Scientist: Our 79-residue minibinder covers a tyrosine-rich surface of helices, strands and loops on the alpha-glucosidase C-terminal domain-containing protein from Jeotgalibaca porci.

Target: NVEKEIADGKIFPYYQKLIQLRKEMPLISDGSYKGILLDDKEVYAYVREKDGQRLLVLNHFYGTDYTLTLPEEYVDEAAEVVIGNYETACLQKEMTLRPYETVAFLLK

Starting binder: GDADAILSSEELSEVFRRKAKEVAALMEEAQKNGEYAPEAREQIAAIFKEILELAEKNGLSEEAKQKIRMRFLLITLAV

Predicted structure:
Amino acid sequence: NVEKEIADGKIFPYYQKLIQLRKEMPLISDGSYKGILLDDKEVYAYVREKDGQRLLVLNHFYGTDYTLTLPEEYVDEAAEVVIGNYETACLQKEMTLRPYETVAFLLK
Amino acid sequence: GDADAILSSEELSEVFRRKAKEVAALMEEAQKNGEYAPEAREQIAAIFKEILELAEKNGLSEEAKQKIRMRFLLITLAV
């Protein structure tokens, strides 16, 4: 159906970008793993780290907007979005995550 | 089991959360071993397929399913 074809048409370029990131960023392929926000019932979050670079990943599992307060140590309004399933994202203290949003930020 | 029934929004989200924790555990174990084991990759792919089947069965929109597909591609390729 047309809606599925349109959705699937965006998956292939996204897939290619993920493969490229894995090849280009040792942090993504070889970084450590540390879960954070472990008490949050709507979000699964973790940090990957290698050679002083940190990647923060936020995963929202619900179909409605969810607002969380980031721990101060992860607030970084200058953080670069590496990849996500929405076109824009900003890492700030009061985060609103959209339905099923996943986003990865490169921290300073 | 629970896969035969239509789930409430909260029940479905809880299943998704549990499945994501299973993926995270597989990725963490692969990192401890210093390489990405083929069995772990197959297990993660099976979990991904199951999540998409549940999303379909429970009538999630095509937009929601696309977000879920993109998330699991990110987790499996980038984590």

Colleague: Every structure and effect on binding here is computed rather than measured. The binder makes contact mainly through helices 2 and 4 and its tail. Each trial substitutes binder residues in the baseline, the best design so far.

Scientist: Take Ser13→Met, Tyr36→Trp and Leu73→Trp. Ser13 touches target Tyr62, Leu73 meets target Tyr14 and Tyr15, and Tyr36 has no steady partner. I can only afford predicted improvements. Does this qualify?

Colleague: It doesn't; predicted binding goes down. No reliable pose emerges, so the contacts can't explain why.

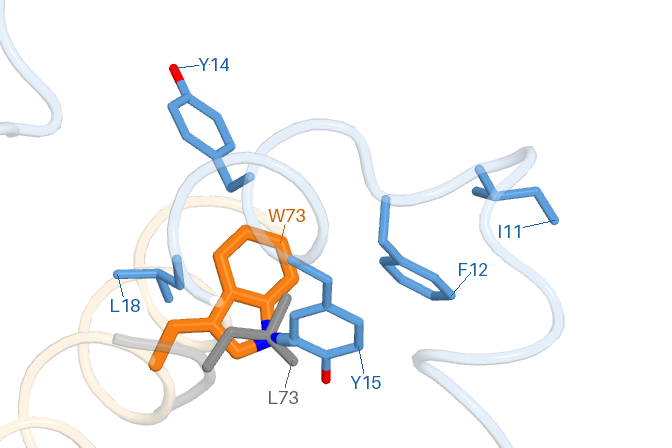
Leu73→Trp near target Tyr14 and Tyr15, with the old side chain gray, the new orange and target residues blue. Each close-up shows one of several predicted models, with close polar atoms joined by dashes; the discussion ignores those that don't recur across predictions.

Scientist: Leu74 rests on target Leu18 and Thr102, while Ala78's backbone hydrogen-bonds to target Arg48. With Leu74→Tyr and Ala78→Leu, is predicted binding stronger or weaker?

Colleague: Weaker, and the placement is uncertain. Two larger side chains may crowd this end of the interface.

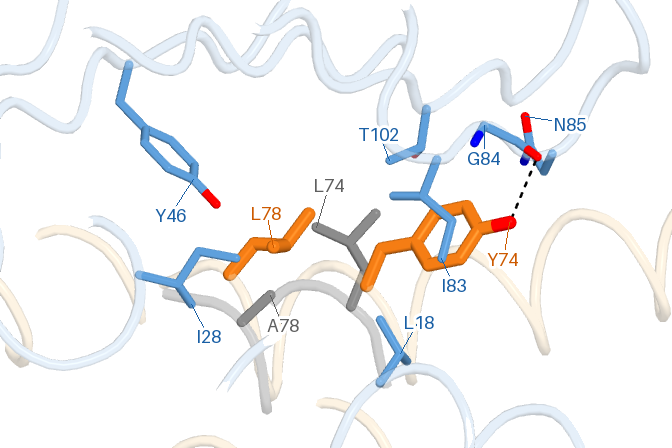
Leu74→Tyr and Ala78→Leu near target Leu18, Ile28 and Thr102.

Scientist: Arg17 hydrogen-bonds to target Lys41's backbone. Lys67 bonds to target Asn85 and lies against Tyr86. Claim: Arg17→Ser with Lys67→Trp improves predicted binding. Agree?

Colleague: Disagree; it's predicted to bind far worse, with no dependable pose. Serine is short and tryptophan bulky, so both sets of hydrogen bonds could suffer.

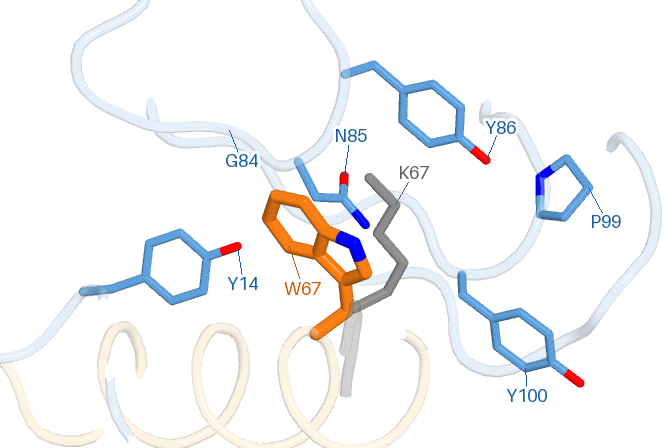
Lys67→Trp near target Asn85 and Tyr86.

Scientist: Ala20 touches target Phe61, Met70 meets target Tyr14 and Asn85, and Leu77 contacts target Tyr15, Leu18 and Arg22. What's predicted for Ala20→Leu, Met70→Trp and Leu77→Ala?

Colleague: Decline, and a steep one. The pose is unresolved. Added bulk at 20 and 70, or lost hydrophobic contact at 77, could be responsible.

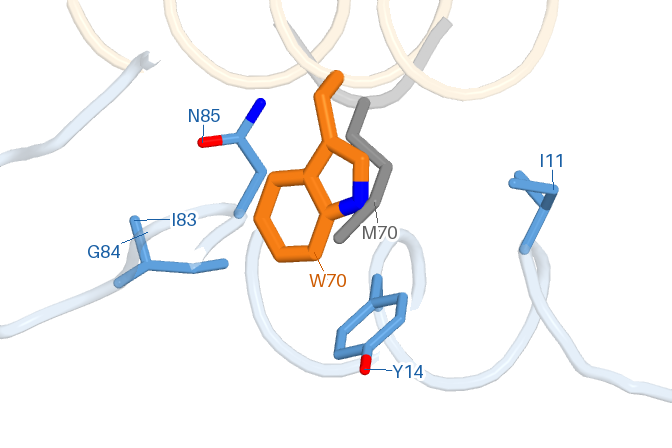
Met70→Trp near target Ile11, Tyr14 and Asn85.

Scientist: Consider Ser13→Pro, Gln31→His and Ala78→Val. The old residues meet target Tyr62, Tyr33 and Arg48, respectively. Does this earn a place in my budget?

Colleague: It does; predicted binding goes up, making this the baseline. Pro13 and His31 keep their tyrosine partners, and Val78 reaches target Ile28, though its Arg48 bond is absent. Valine's compact branch plausibly suits that hydrophobic spot, but the three substitutions share the credit.

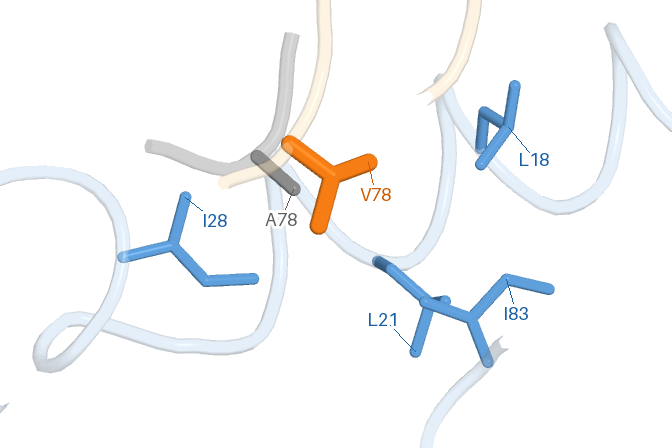
Ala78→Val near target Leu18, Ile28 and Ile83.

Scientist: Neither Leu52 nor Arg69 contacts the target consistently. Would Leu52→Asn with Arg69→Asn give stronger or weaker predicted binding?

Colleague: Much weaker, without a trustworthy pose. Asparagine is a poor helix former, so it may unsettle helices 3 and 4.

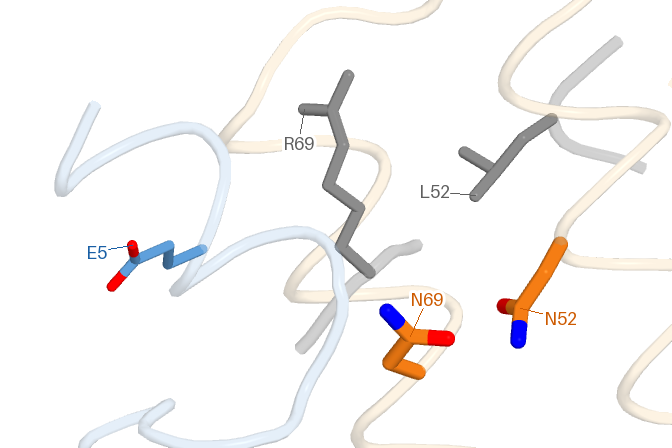
Arg69→Asn and Leu52→Asn, shown with target Glu5.

Scientist: Binder Arg41 has no steady partner, while Lys67 holds target Asn85 and Tyr86. Suppose I claim Arg41→Lys with Lys67→Leu binds better?

Colleague: I disagree; predicted binding is far worse, and the placement doubtful. The first substitution is conservative, so I suspect leucine, which is shorter than lysine and lacks its polar tip.

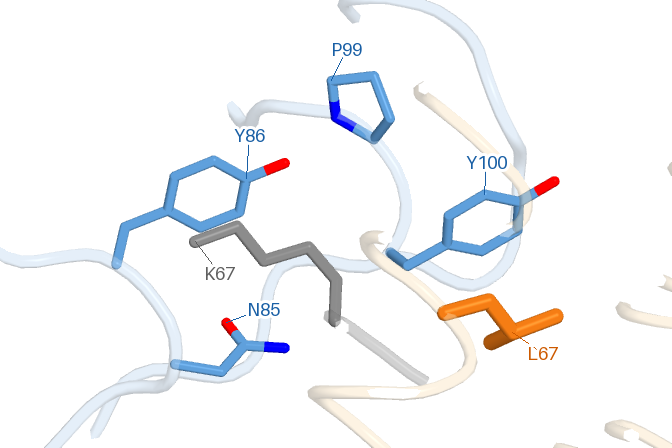
Lys67→Leu, laid onto the earlier design's pose, near target Asn85 and Tyr86.

Scientist: Now Arg17→Tyr, Glu28→Asp and Leu77→Arg. On the target, Arg17 contacts Lys41 and Tyr62, Glu28 touches Tyr33, and Leu77 meets Tyr15, Leu18, Ile19 and Arg22. Your prediction?

Colleague: Decline. Asp28 keeps its partner, but Tyr17 loses the hydrogen bond to target Lys41, and Arg77 gives up target Leu18 and Ile19. A charged side chain probably suits that hydrophobic patch poorly.

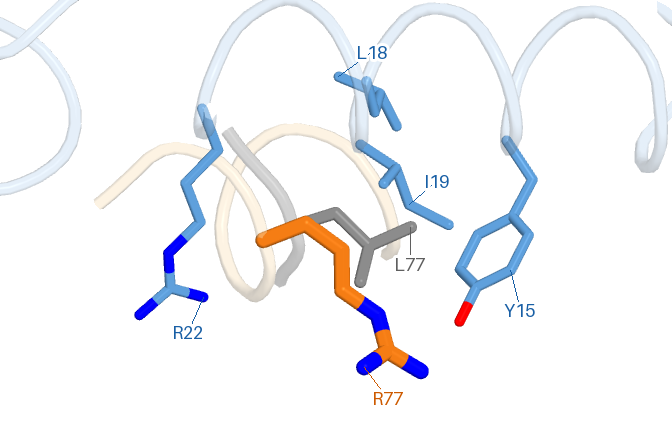
Leu77→Arg near target Tyr15, Leu18, Ile19 and Arg22.

Scientist: Leu60 touches target Tyr100, Lys67 bonds to target Asn85, and Leu73 meets target Tyr14 and Tyr15. Is Leu60→Pro with Lys67→Phe and Leu73→Met worth funding?

Colleague: No; predicted binding falls sharply and no convincing pose forms. Every hydrophobic replacement for Lys67 has now accompanied a large loss, though always alongside other substitutions.

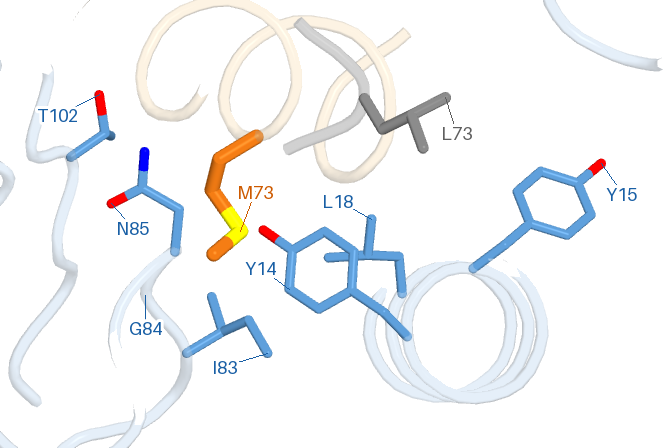
Leu73→Met, laid onto the earlier design's pose, near target Tyr14 and Tyr15.

Scientist: Try Glu28→Gln, Arg71→Lys and Leu73→Phe. On the target, Glu28 touches Tyr33, Leu73 meets Tyr14 and Tyr15, and Arg71 bonds to His60's backbone amid Phe61, Tyr100 and Thr102. Stronger or weaker?

Colleague: Much stronger in the prediction, so this becomes the baseline. Lys71 hydrogen-bonds to Thr102 and the backbones of His60, Tyr100 and Glu101 on the target. Phe73 moves onto target Ile6 and Ile11, while Gln28 keeps Tyr33. Lysine's smaller tip and phenylalanine's flat ring may both fit better, but neither is isolated.

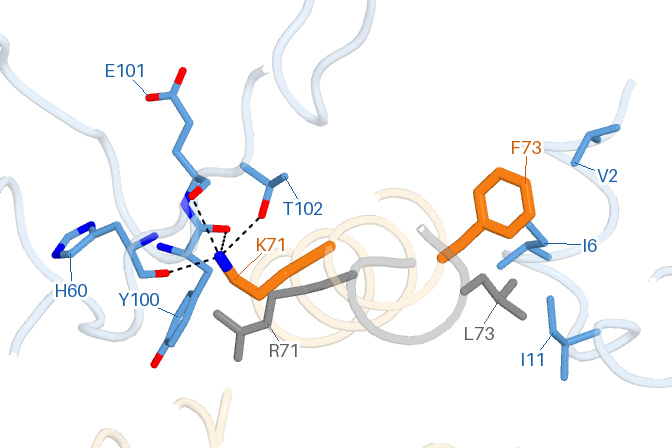
Arg71→Lys and Leu73→Phe near target Ile6, Ile11, His60 and Thr102.

Scientist: Ala20 touches target Phe61, Gln28 target Tyr33, and Met70 now target Glu3 and Ile6. Claim: Ala20→Ile, Gln28→Leu and Met70→His improve predicted binding. Agree?

Colleague: Disagree; predicted binding is much worse, with no clear placement. Again a larger residue at 20 accompanies a ring at 70, so either could be the obstacle.

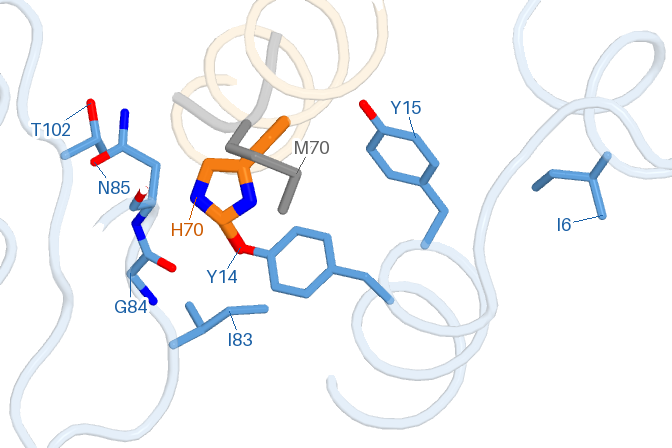
Met70→His near target Ile6, Tyr14 and Asn85.

Scientist: Ile44 grazes target Tyr15. Val79 touches target Tyr33 and Tyr46, its backbone bonding to Arg48. A verdict on the predicted effect of Ile44→Val with Val79→Ala?

Colleague: Decline, a large one. Neither new residue holds a steady contact, the pose shifts, and Pro13 and Arg17 leave target Phe61. Valine probably helps anchor the tail.

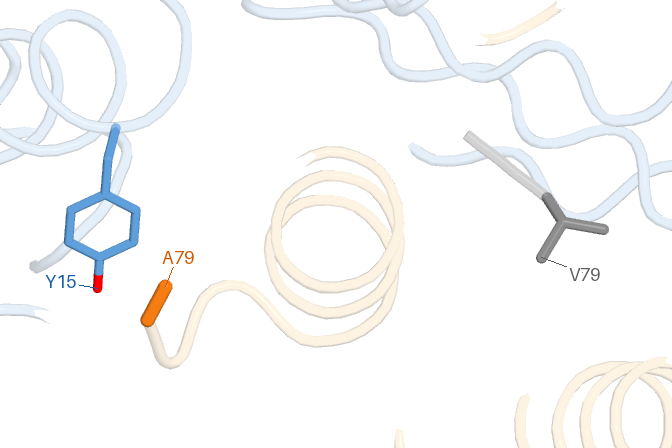
Val79→Ala, with the old binder laid onto the new pose, shown with target Tyr15.

Scientist: Leu77 now lies against target Leu18, Leu21 and Met25, and Val78 against target Ile28, Leu55, Val57 and Ile83. Does Leu77→Met with Val78→Phe qualify for my budget?

Colleague: It doesn't; predicted binding drops steeply and the binder shifts. Met77 keeps only a backbone bond to target Arg22. Phe78 reaches target Leu18 and Leu21 but loses Leu55, Val57 and its Arg48 bond. The ring may be too large for valine's niche.

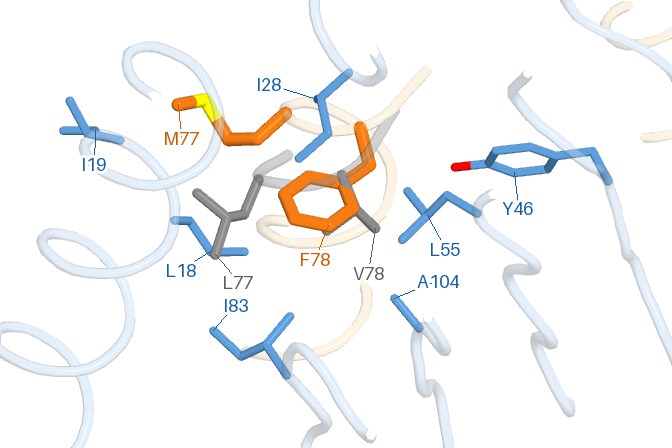
Val78→Phe and Leu77→Met near target Leu18, Ile28, Leu55 and Ile83.

Scientist: Ala64 touches target Tyr100, and Ile75 target Asn59. Would Ala64→Asp with Ile75→Arg strengthen or weaken predicted binding?

Colleague: Weaken it greatly. Both contacts persist and Arg75 adds target Tyr44, though Val79 loses target Tyr33. That hardly explains the drop; perhaps partly burying two charges is costly.

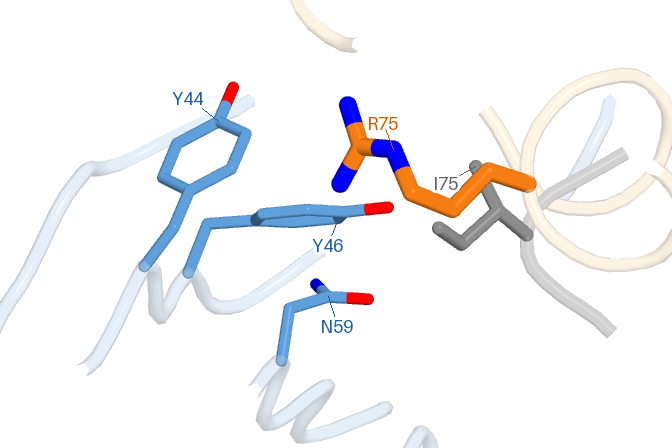
Ile75→Arg near target Tyr44, Tyr46 and Asn59.

Scientist: Lys71 hydrogen-bonds to target His60, Tyr100, Glu101 and Thr102, while Phe72 has no steady partner. Claim: Lys71→Met with Phe72→Lys binds better. Agree?

Colleague: Agree; predicted binding improves, giving a new baseline. Met71 gives up those bonds and nestles against target Asn59, Phe61, Tyr100 and Thr102. Lys72 stays unengaged. The pose shifts, and Arg17 forms a salt bridge with target Glu42. Methionine may offer lysine's reach without the cost of burying a charge, although Lys72 could contribute too.

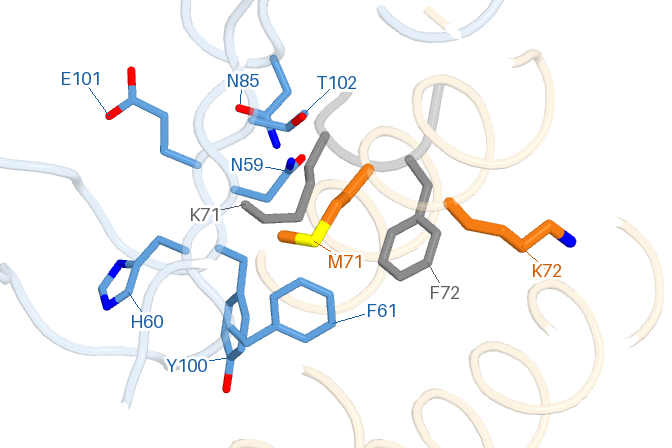
Lys71→Met and Phe72→Lys, shown with target Asn59, Phe61, Tyr100 and Thr102.

Scientist: Consider Ile51→Arg, Lys67→Arg and Leu77→Tyr. On the target, Ile51 touches Phe61, Lys67 holds Asn85 and Tyr86, and Leu77 meets Tyr15, Leu18, Ile19 and Arg22. The prediction?

Colleague: Decline. Arg51 adds a hydrogen bond to target Phe61's backbone and Arg67 one to target Tyr86, but Tyr77 retains only target Tyr15. The lost hydrophobic packing may outweigh the new bonds.

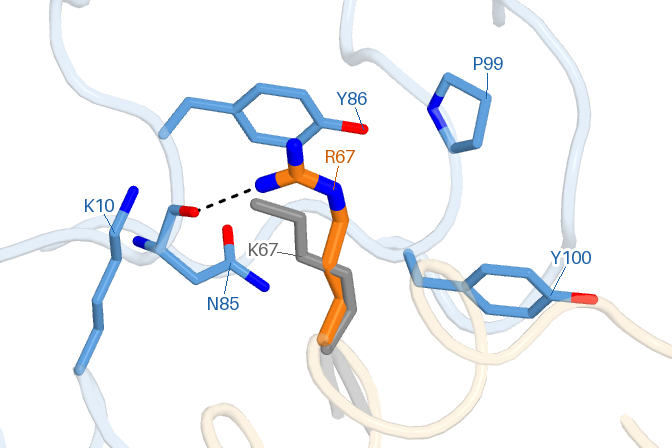
Lys67→Arg near target Asn85 and Tyr86.

Scientist: Val23 touches target Tyr44 and Phe61, Met71 sits between target Asn59 and Tyr100, and Leu77 covers the target's Leu18 patch. Should I spend on Val23→Ile, Met71→His and Leu77→Ala?

Colleague: No; predicted binding goes down. His71 hydrogen-bonds to target Tyr44, Asn59 and Tyr100, but Ile23 loses target Phe61 and Ala77 keeps only its backbone bond to target Arg22. Alanine is probably too short for the patch, so histidine can't be judged separately.

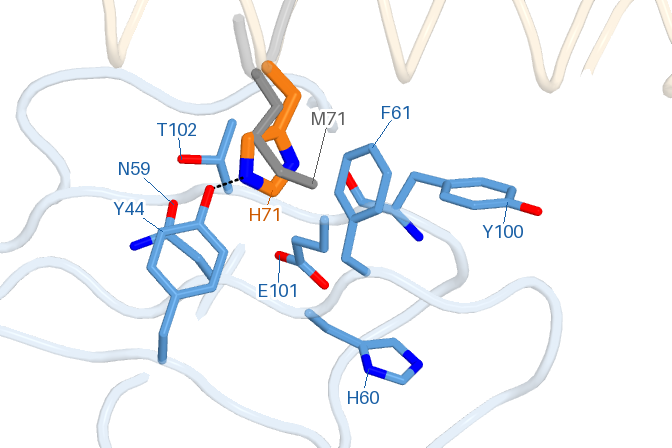
Met71→His near target Tyr44, Asn59 and Tyr100.

Scientist: Phe16 rests on target Tyr62 and Tyr100, and Leu77 on target Tyr15, Leu18, Ile19 and Arg22. With Phe16→Trp and Leu77→Tyr, is predicted binding stronger or weaker?

Colleague: Far weaker. Trp16 trades target Tyr100 for Tyr44 and Phe61, Tyr77 merely brushes target Arg22, and Arg17's salt bridge disappears. Both rings may be too large for their sites.

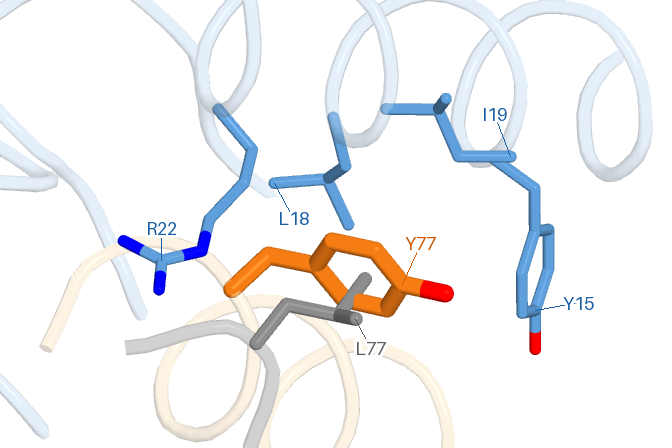
Leu77→Tyr near target Tyr15, Leu18, Ile19 and Arg22.

Scientist: Which design comes out best?

Colleague: The one carrying Ser13→Pro, Glu28→Gln, Gln31→His, Arg71→Met, Phe72→Lys, Leu73→Phe and Ala78→Val. It is predicted to bind far better than the start, with a confidently modelled interface.

Final binder: GDADAILSSEELPEVFRRKAKEVAALMQEAHKNGEYAPEAREQIAAIFKEILELAEKNGLSEEAKQKIRMMKFLITLVV

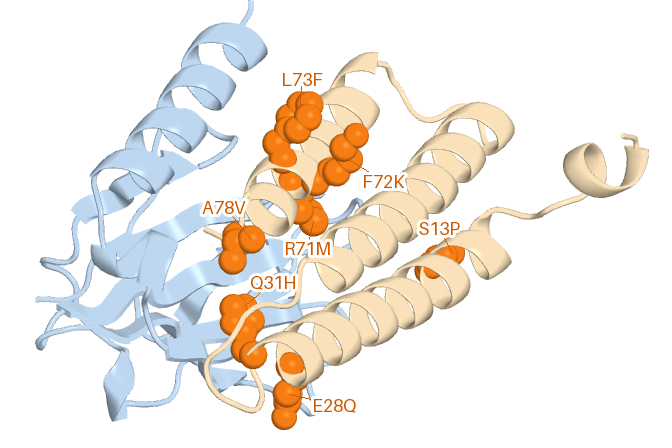
The final complex, with target pale blue, binder pale orange and side chains that differ from the start as orange spheres.

Scientist: What does this target want from a binder?

Colleague: The predictions favor well-sized hydrophobic side chains along helix 4 and the tail: Met71 against target Phe61 and Tyr100, Phe73 against target Ile11 and Tyr15, Leu74 and Leu77 on target Leu18, and compact valines at 78 and 79. They also favor flexible Met70, and Lys67 beside target Asn85. On helix 2, they keep Phe16 against target Tyr62 and Tyr100, a small Ala20 by target Phe61, and Arg17 paired with target Glu42.

Substitutions come in groups, so individual preferences remain inferences. Still, the predictions argue against replacing Leu77, making 67 hydrophobic, putting rings at 70 or 78, adding charges at 64 and 75, or trading hydrophobic contact at 77 for hydrogen bonds elsewhere.